Client: Two sequences to start. The target is a DUF4767 domain-containing protein from Liquorilactobacillus: MSEDILFNPGQAIASSYDYHSAYVAAQIYHQKSNHELLLVKDKNDKKMYYVFDSASLENHSQLNQKFQLIKRI
The binder is a nanobody, and this is the first parent sequence: QVQLQESGGGLVQAGGSLRLSCAASAADLRNYIMGWYRQAPGKERAAAAAADQDGVTYAADSVKGRFTISRDNAKNTVYLQMNSLKPEDTAVYYCAAFEPFRFGKPYWGQGTQVTVSS

Computed backbone of the complex, before any changes:
């Protein structure tokens, strides 16, 4: 189910229907970790944003199928 | 429901300083990421600075080294110290509170005008 992907917290650092909330979360986490982060938009739920840690992803091709990259942080 | 009240805006000459304040009520700011956004005429609202509950801060490249966000949890207040102001800093400044993990819609203040003259 697509909702199970949205509720998989082990892979996403943050999620929000609000871009500014996702952006701020990404910037704060980047300051804490110095990790590259990917701020993405759900292709199926076009209002949903996610933040992923680039280093914890092993295969970015699945990301491109489900998400549109908005910003690297 | 968090309520945010900004103050401290005004007219200032380039090179000058201002300190914005944002007092919160109806919620404890210790549970939020706090931020200052600004909106210049004809532009989209953009993040200027933010601070999490532990004091980790972010500042946009355009204000880094000039603007400092701080929080006083005992007074339930967040501040933006703005130094070395430039005309391009002219904007309405908004205080915002962000839930750190659920990331619902932010709570926004009403805004305070900052005008930097040459």
């Amino acid at each position: 189910m697509s909702e199970d992907i949205l509720f998989n917290p082990g892979q996403a650092i943050a999620s929000s229907y609000d871009y500014h909330s996702a952006y701020v979360a990404a910037q704060i986490y980047h300051q804490k970790s110095n990790h590259e982060l990917l701020l993405v938009k759900d292709k199926n739920d076009k209002k949903m944003y996610y933040v992923f840690d680039s280093a914890s992803l092993e295969n970015h091709s699945q990301l491109n199928q489900k998400f549109q990259l908005i910003k690297r942080i | 429901q968090v309520q945010l009240q900004e103050s401290g805006g005004g007219l200032v000459q380039a090179g000058g300083s201002l300190r914005l304040s944002c007092a919160a009520s109806a919620a404890d700011l210790r549970n939020y990421i706090m931020g200052w956004y600004r909106q210049a005429p004809g532009k989209e609202r953009a993040a200027a600075a933010a601070a999490d509950q532990d004091g980790v801060t972010y500042a946009a490249d355009s204000v880094k080294g000039r603007f400092t966000i701080s929080r006083d949890n005992a007074k339930n207040t967040v501040y933006l110290q703005m130094n070395s102001l430039k005309p391009e800093d002219t904007a309405v400044y908004y205080c915002a509170a962000f839930e750190p993990f659920r990331f619902g819609k932010p709570y926004w203040g009403q805004g305070t005008q900052v005008t930097v003259s040459s």
Where do they meet?

Consultant: Mostly on a target helix, at H20, S21, Y23, V24, Q27, I28, Q31 and K32. The binder's Y37, V56, Y58 and F98 pack there, and its D52 forms a salt bridge with K32. CDR3 also passes close to a target strand around S15 and S16. Everything here, poses and outcomes alike, is computed rather than measured, so real binding could turn out differently. Residues are numbered sequentially along each chain.

Client: First candidate, T57V/Y58S in CDR2. Is the binder–target association predicted to be less stable?

Consultant: Yes, less stable, so the parent sequence stays. Y58 packs on target Y23 and Q27 and hydrogen-bonds to Y23, while T57 only grazes I28 and Q31. The variant has no reliable modelled placement, so its new contacts are unknown. Serine is probably too small to replace the tyrosine's packing, though the two substitutions aren't separated.

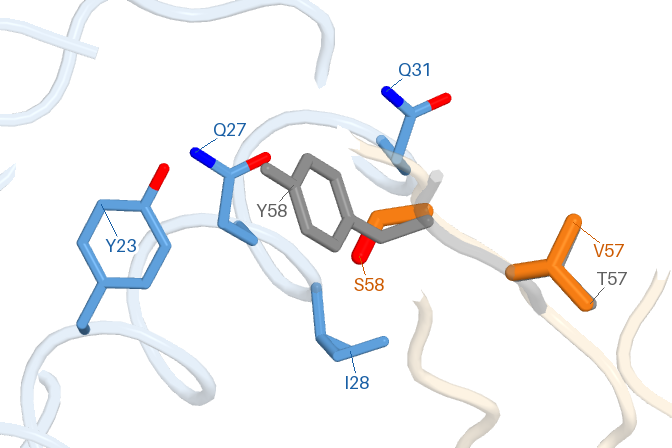
Close-up of T57V/Y58S near target Y23, Q27, I28 and Q31, with the old side chains gray, the new ones orange and the target blue. Each close-up shows one of several predicted models, with close polar atoms joined by dashes; only those that persist from model to model count as bonds in the text.

Client: Categorise A51W/R102S/F103W by predicted affinity: enhancing, reducing or neutral?

Consultant: Affinity-reducing, by a large predicted margin; the parent sequence is kept. All three original residues touch the target only lightly: A51 at I28, R102 at S15, F103 at S15 and Y17. The model finds no dependable pose for the variant. One possible reason is that tryptophan is too bulky for a close-fitting spot, but the trio can't be untangled.

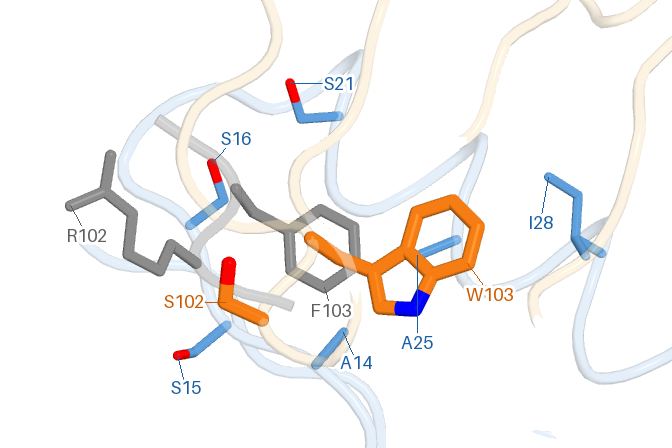
Close-up of R102S and F103W, with target A14, S15, S16, S21, A25 and I28.

Client: Might the A51Y/K105R variant be expected to bind the target more poorly?

Consultant: Yes, much poorer binding is expected, and the parent sequence stands. A51 sits lightly against I28, and K105 in CDR3 has no steady target contact. K105R keeps the positive charge, so the bulky tyrosine at 51 is the likelier problem. That is only an inference, as the variant's pose is unresolved.

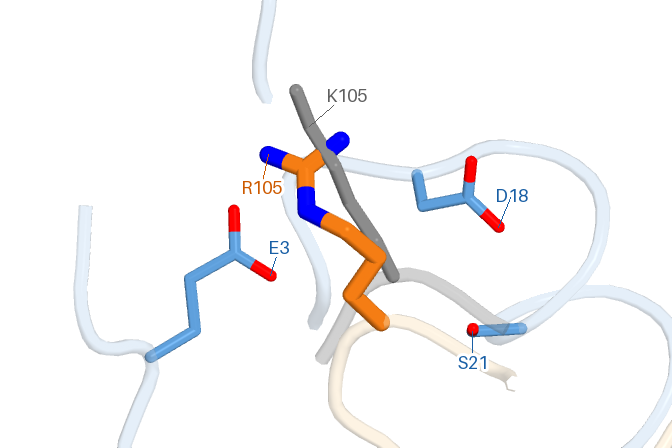
Close-up of K105R, with target E3, D18 and S21.

Client: P100I/G104M, both in CDR3: good idea or bad idea for binding?

Consultant: Good idea; predicted affinity rises, and this becomes the parent sequence. P100 had no steady contact, whereas I100 lightly touches target I13 and A25. G104 merely brushed S16; M104 packs on S15, S21 and A25 and pairs backbone to backbone with S15. P106 loses its packing on D18. The added nonpolar surface probably helps, with the credit shared.

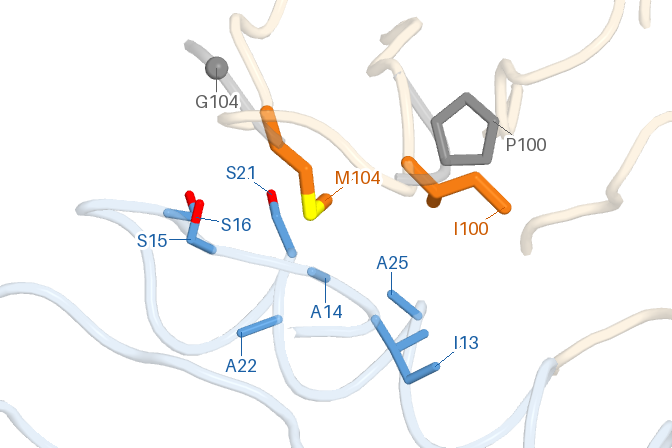
Close-up of P100I and G104M, the old binder laid onto the new pose, with target I13, A14, S15, S16, S21, A22 and A25.

Client: What's the predicted binding verdict on F98M/I100P/F103R?

Consultant: Indifferent: no real change expected, so the parent sequence isn't replaced. M98 keeps F98's packing on S21 and V24. P100 gives up the light touches on I13 and A25. R103 loses F103's packing on S16 and Y17 but stays against M48, hydrogen-bonds to Y17 and makes backbone hydrogen bonds to S15. Gains and losses seem to offset each other.

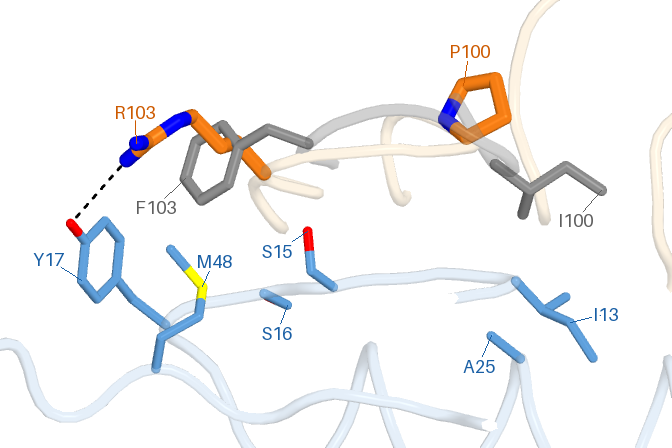
Close-up of I100P and F103R, with target I13, S15, S16, Y17, A25 and M48.

Client: Does I33M/F98T make the predicted association less stable?

Consultant: Yes, far less stable, and the parent sequence remains. I33, in CDR1, packs on target A25 and I28; F98 packs on S21 and V24. No trustworthy pose emerges for the variant. Threonine is smaller and more polar than phenylalanine, which may weaken the packing at 98, but I33M could contribute too.

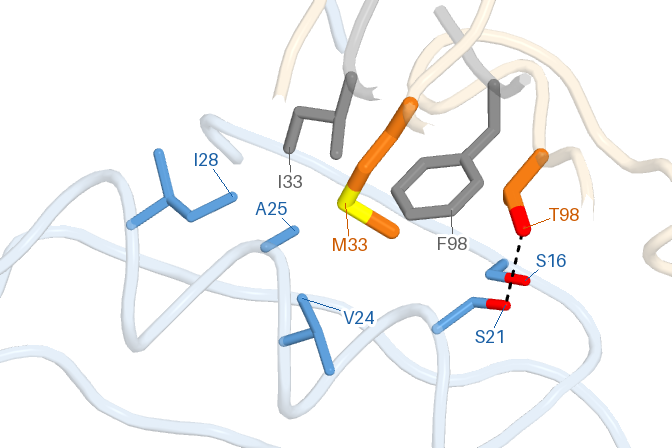
Close-up of I33M and F98T, with target S16, S21, V24, A25 and I28.

Client: Categorise A51P/T57I by predicted affinity.

Consultant: Affinity-reducing, again by a large predicted margin, so nothing is carried forward. In the current parent, T57's backbone hydrogen-bonds to target Q31, and A51 lightly touches I28. Proline's rigid ring may disturb CDR2, but the variant's pose is too uncertain to show what becomes of either contact.

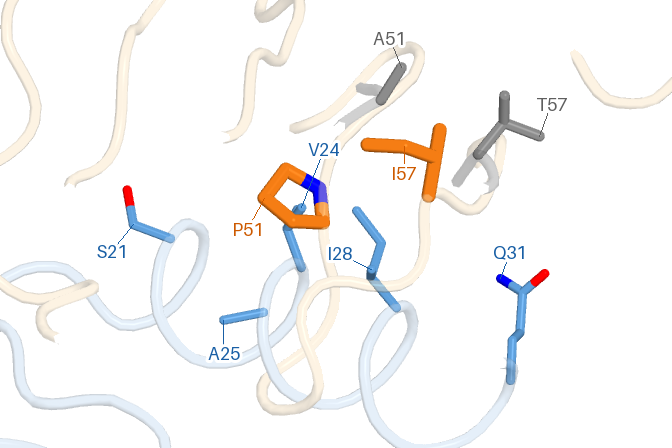
Close-up of A51P and T57I, the variant laid onto the earlier design's pose, with target S21, V24, A25, I28 and Q31.

Client: Might T57Y/Y58L be expected to bind more poorly?

Consultant: Yes, far poorer binding is predicted; the parent sequence holds. Y58 now packs on Y23, V24, Q27 and I28, beside T57's backbone bond to Q31. Leucine is nonpolar but lacks the aromatic ring, a plausible loss next to Y23. The bulky Y57 may also matter, and the modelling settles on no pose that would decide it.

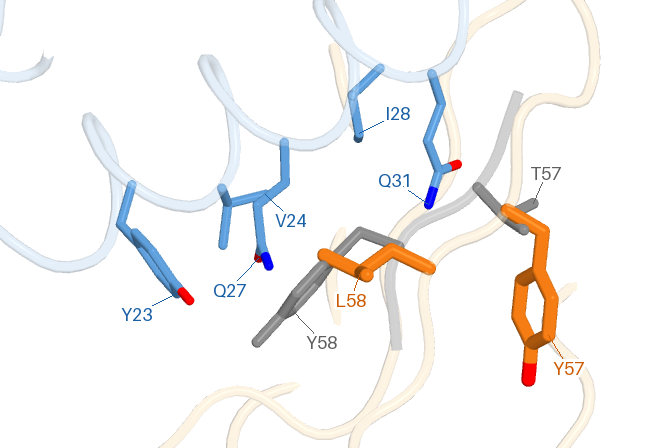
Close-up of T57Y and Y58L, with target Y23, V24, Q27, I28 and Q31.

Client: F98T/F101Y: good idea or bad idea?

Consultant: Bad idea; predicted binding drops, and the parent sequence stays. T98 swaps packing on S21 and V24 for a hydrogen bond to S21. F101 had packed on I13 and Y29 and paired with I13 through its backbone; Y101 keeps no steady contact. Y37 also loses its hydrogen bonds to S21. Less buried nonpolar surface is a likely factor.

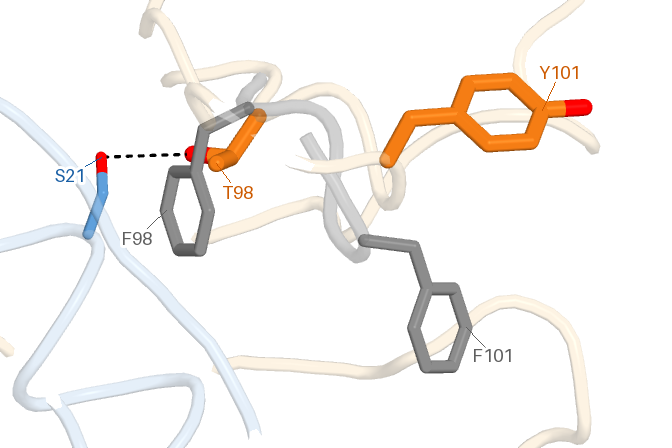
Close-up of F98T and F101Y, the old binder laid onto the new pose, with target S21.

Client: And the predicted verdict on V56E/F98Q?

Consultant: Unfavorable: weaker binding is expected, with no change of parent sequence. V56 in CDR2 packs on I28, Q31 and K32, and F98 on S21 and V24. Glutamate could in principle attract K32, yet both substitutions put polar groups where nonpolar ones had packed. That probably costs more, although the variant's own contacts are unresolved.

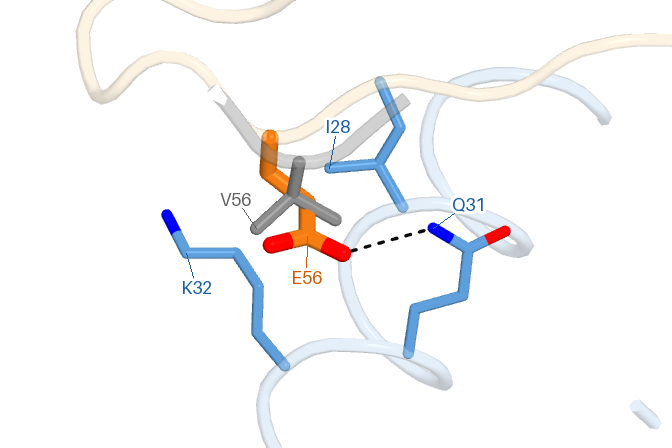
Close-up of V56E, with target I28, Q31 and K32.

Client: Does Y58R/F101V make the predicted association less stable?

Consultant: Yes, much less stable, so the parent sequence is retained. Y58's packing across Y23, V24, Q27 and I28 is at stake, as are F101's packing on I13 and Y29 and its backbone pairing with I13. Arginine brings charge in place of an aromatic ring, a plausible penalty. No firm pose shows which substitution does more harm.

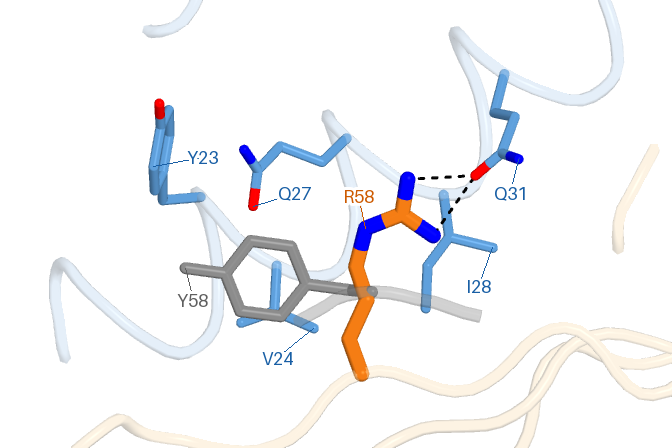
Close-up of Y58R, with target Y23, V24, Q27, I28 and Q31.

Client: Categorise F101G/R102P/P106I, all in CDR3.

Consultant: Affinity-enhancing, by prediction, and the new parent sequence. G101 loses the phenylalanine's packing on I13 and Y29 but keeps the backbone pairing with I13 and adds S15. P102 lightly touches A12, I13, A14 and S15, where R102 reached only S15. I106 packs on D18 and S21; P106 had no steady contact. The extra nonpolar contact from I106 may help, but the three aren't tested apart.

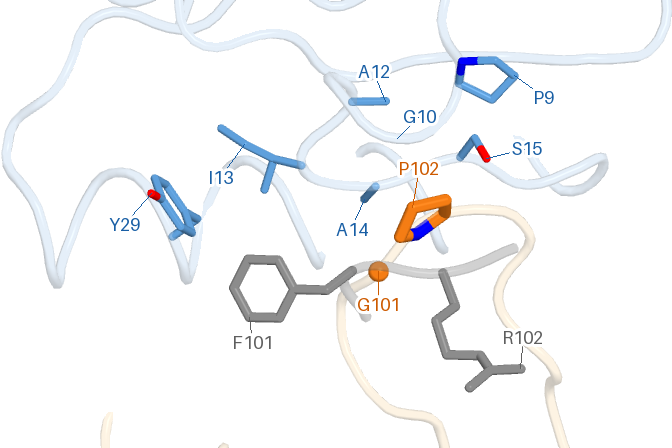
Close-up of F101G and R102P, with target P9, G10, A12, I13, A14, S15 and Y29.

Client: Might P102G/F103L be expected to bind more poorly?

Consultant: Yes, poorer binding is expected, and the parent sequence is unchanged. G102 keeps only a light touch on S15. L103 still packs on M48, and adds S15 and Y17, but loses M1 and the backbone hydrogen bonds to S15. Those lost bonds are a reasonable suspect, shared between the two substitutions.

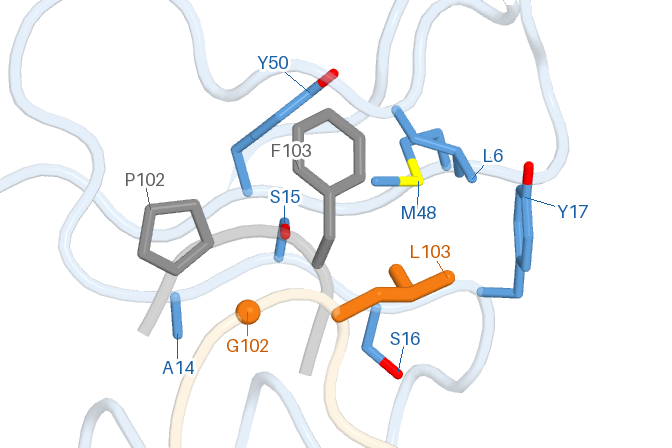
Close-up of P102G and F103L, with target L6, A14, S15, S16, Y17, M48 and Y50.

Client: D54G/M104Q: good idea or bad?

Consultant: Bad idea; predicted binding falls sharply, and the parent sequence stays. D54 in CDR2 forms a salt bridge with K32, which glycine cannot make. Q104 keeps the backbone pairing with S15 but trades packing on S21 and A25 for S16. Losing a charge pair and nonpolar packing together fits the large drop, without ranking the two.

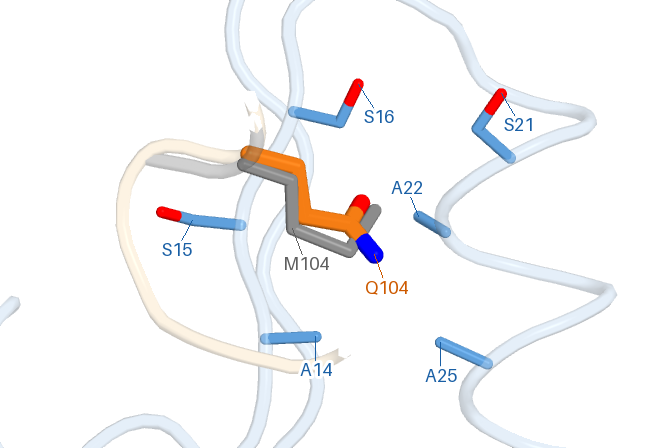
Close-up of M104Q, with target A14, S15, S16, S21, A22 and A25.

Client: What's the predicted verdict on I33V/Q53K?

Consultant: Favorable: stronger binding is predicted, and this is the new parent sequence. V33 still packs on I28, and position 53 has no steady contact before or after. Elsewhere, V56 and I100 gain packing on I28, while I100 leaves I13. These shifts may help, but the contacts don't show which substitution is responsible.

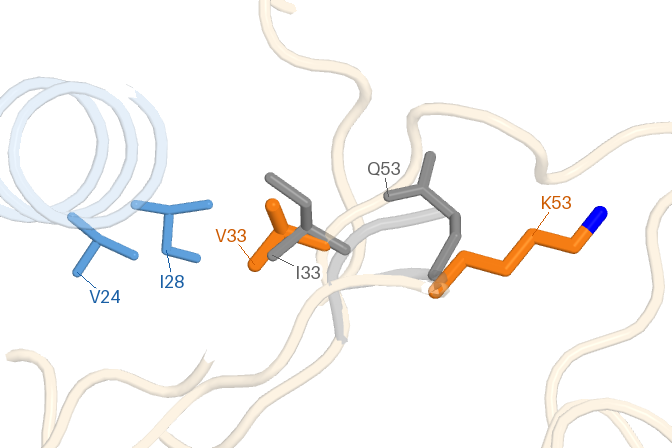
Close-up of I33V and Q53K, with target V24 and I28.

Client: Does D28T/T57S make the predicted association less stable?

Consultant: No, stability is about the same, so the parent sequence is kept. Position 28 in CDR1 has no steady contact either way, and S57 keeps the backbone hydrogen bond to Q31. Serine is also small and polar, like threonine, which is consistent with so little change.

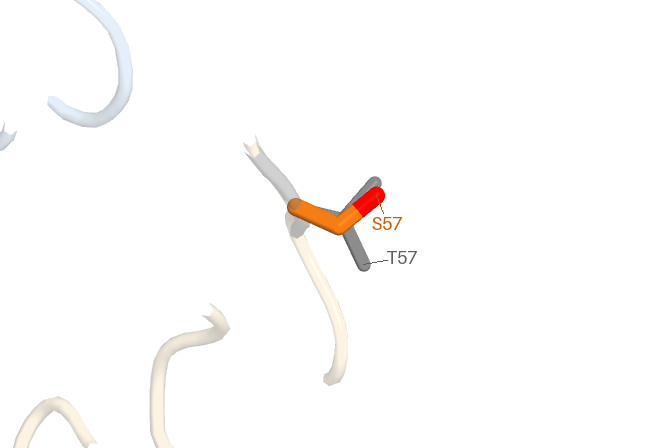
Close-up of T57S, where no target residue is close enough to be drawn.

Client: So which sequence finishes on top?

Consultant: The I33V/Q53K design, which also carries P100I, F101G, R102P, G104M and P106I. It is predicted to bind far better than the starting sequence, with a confident modelled interface: QVQLQESGGGLVQAGGSLRLSCAASAADLRNYVMGWYRQAPGKERAAAAAADKDGVTYAADSVKGRFTISRDNAKNTVYLQMNSLKPEDTAVYYCAAFEIGPFMKIYWGQGTQVTVSS

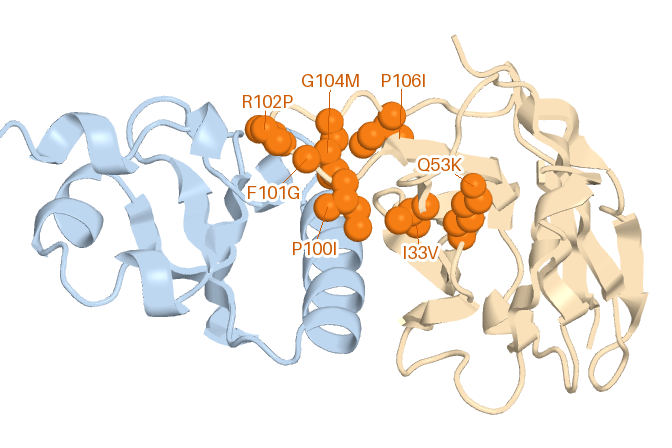
The whole final complex, with the target pale blue, the binder pale orange and side chains that differ from the start as orange spheres.

Client: What does this target want from a binder?

Consultant: On the helix, the predictions favor tyrosine at 58, against Y23, V24 and Q27: serine, leucine and arginine all come out worse, each alongside another substitution. Position 98 favors a sizeable nonpolar side chain facing V24. Methionine appears tolerated, while candidates with threonine or glutamine lose. Valine at 56 suits I28, and the one candidate with glutamate there does worse. Acidic D52 and D54 both pair with K32; only D54 is tested, and losing it coincides with a sharp drop.

Along the strand, backbone pairing with I13 and S15 recurs in the better designs. Glycine at 101 keeps it, methionine at 104 adds packing on S21 and A25, and isoleucine at 106 reaches S21. Position 103 is less clear: arginine looks tolerable, while tryptophan and leucine appear only in losing candidates.

As for what to avoid, every bulky or rigid replacement of A51 falls in a far weaker candidate, as do isoleucine and tyrosine at 57, where serine is tolerated. Most substitutions were tested in company, so these are leanings of the predictions, not isolated effects.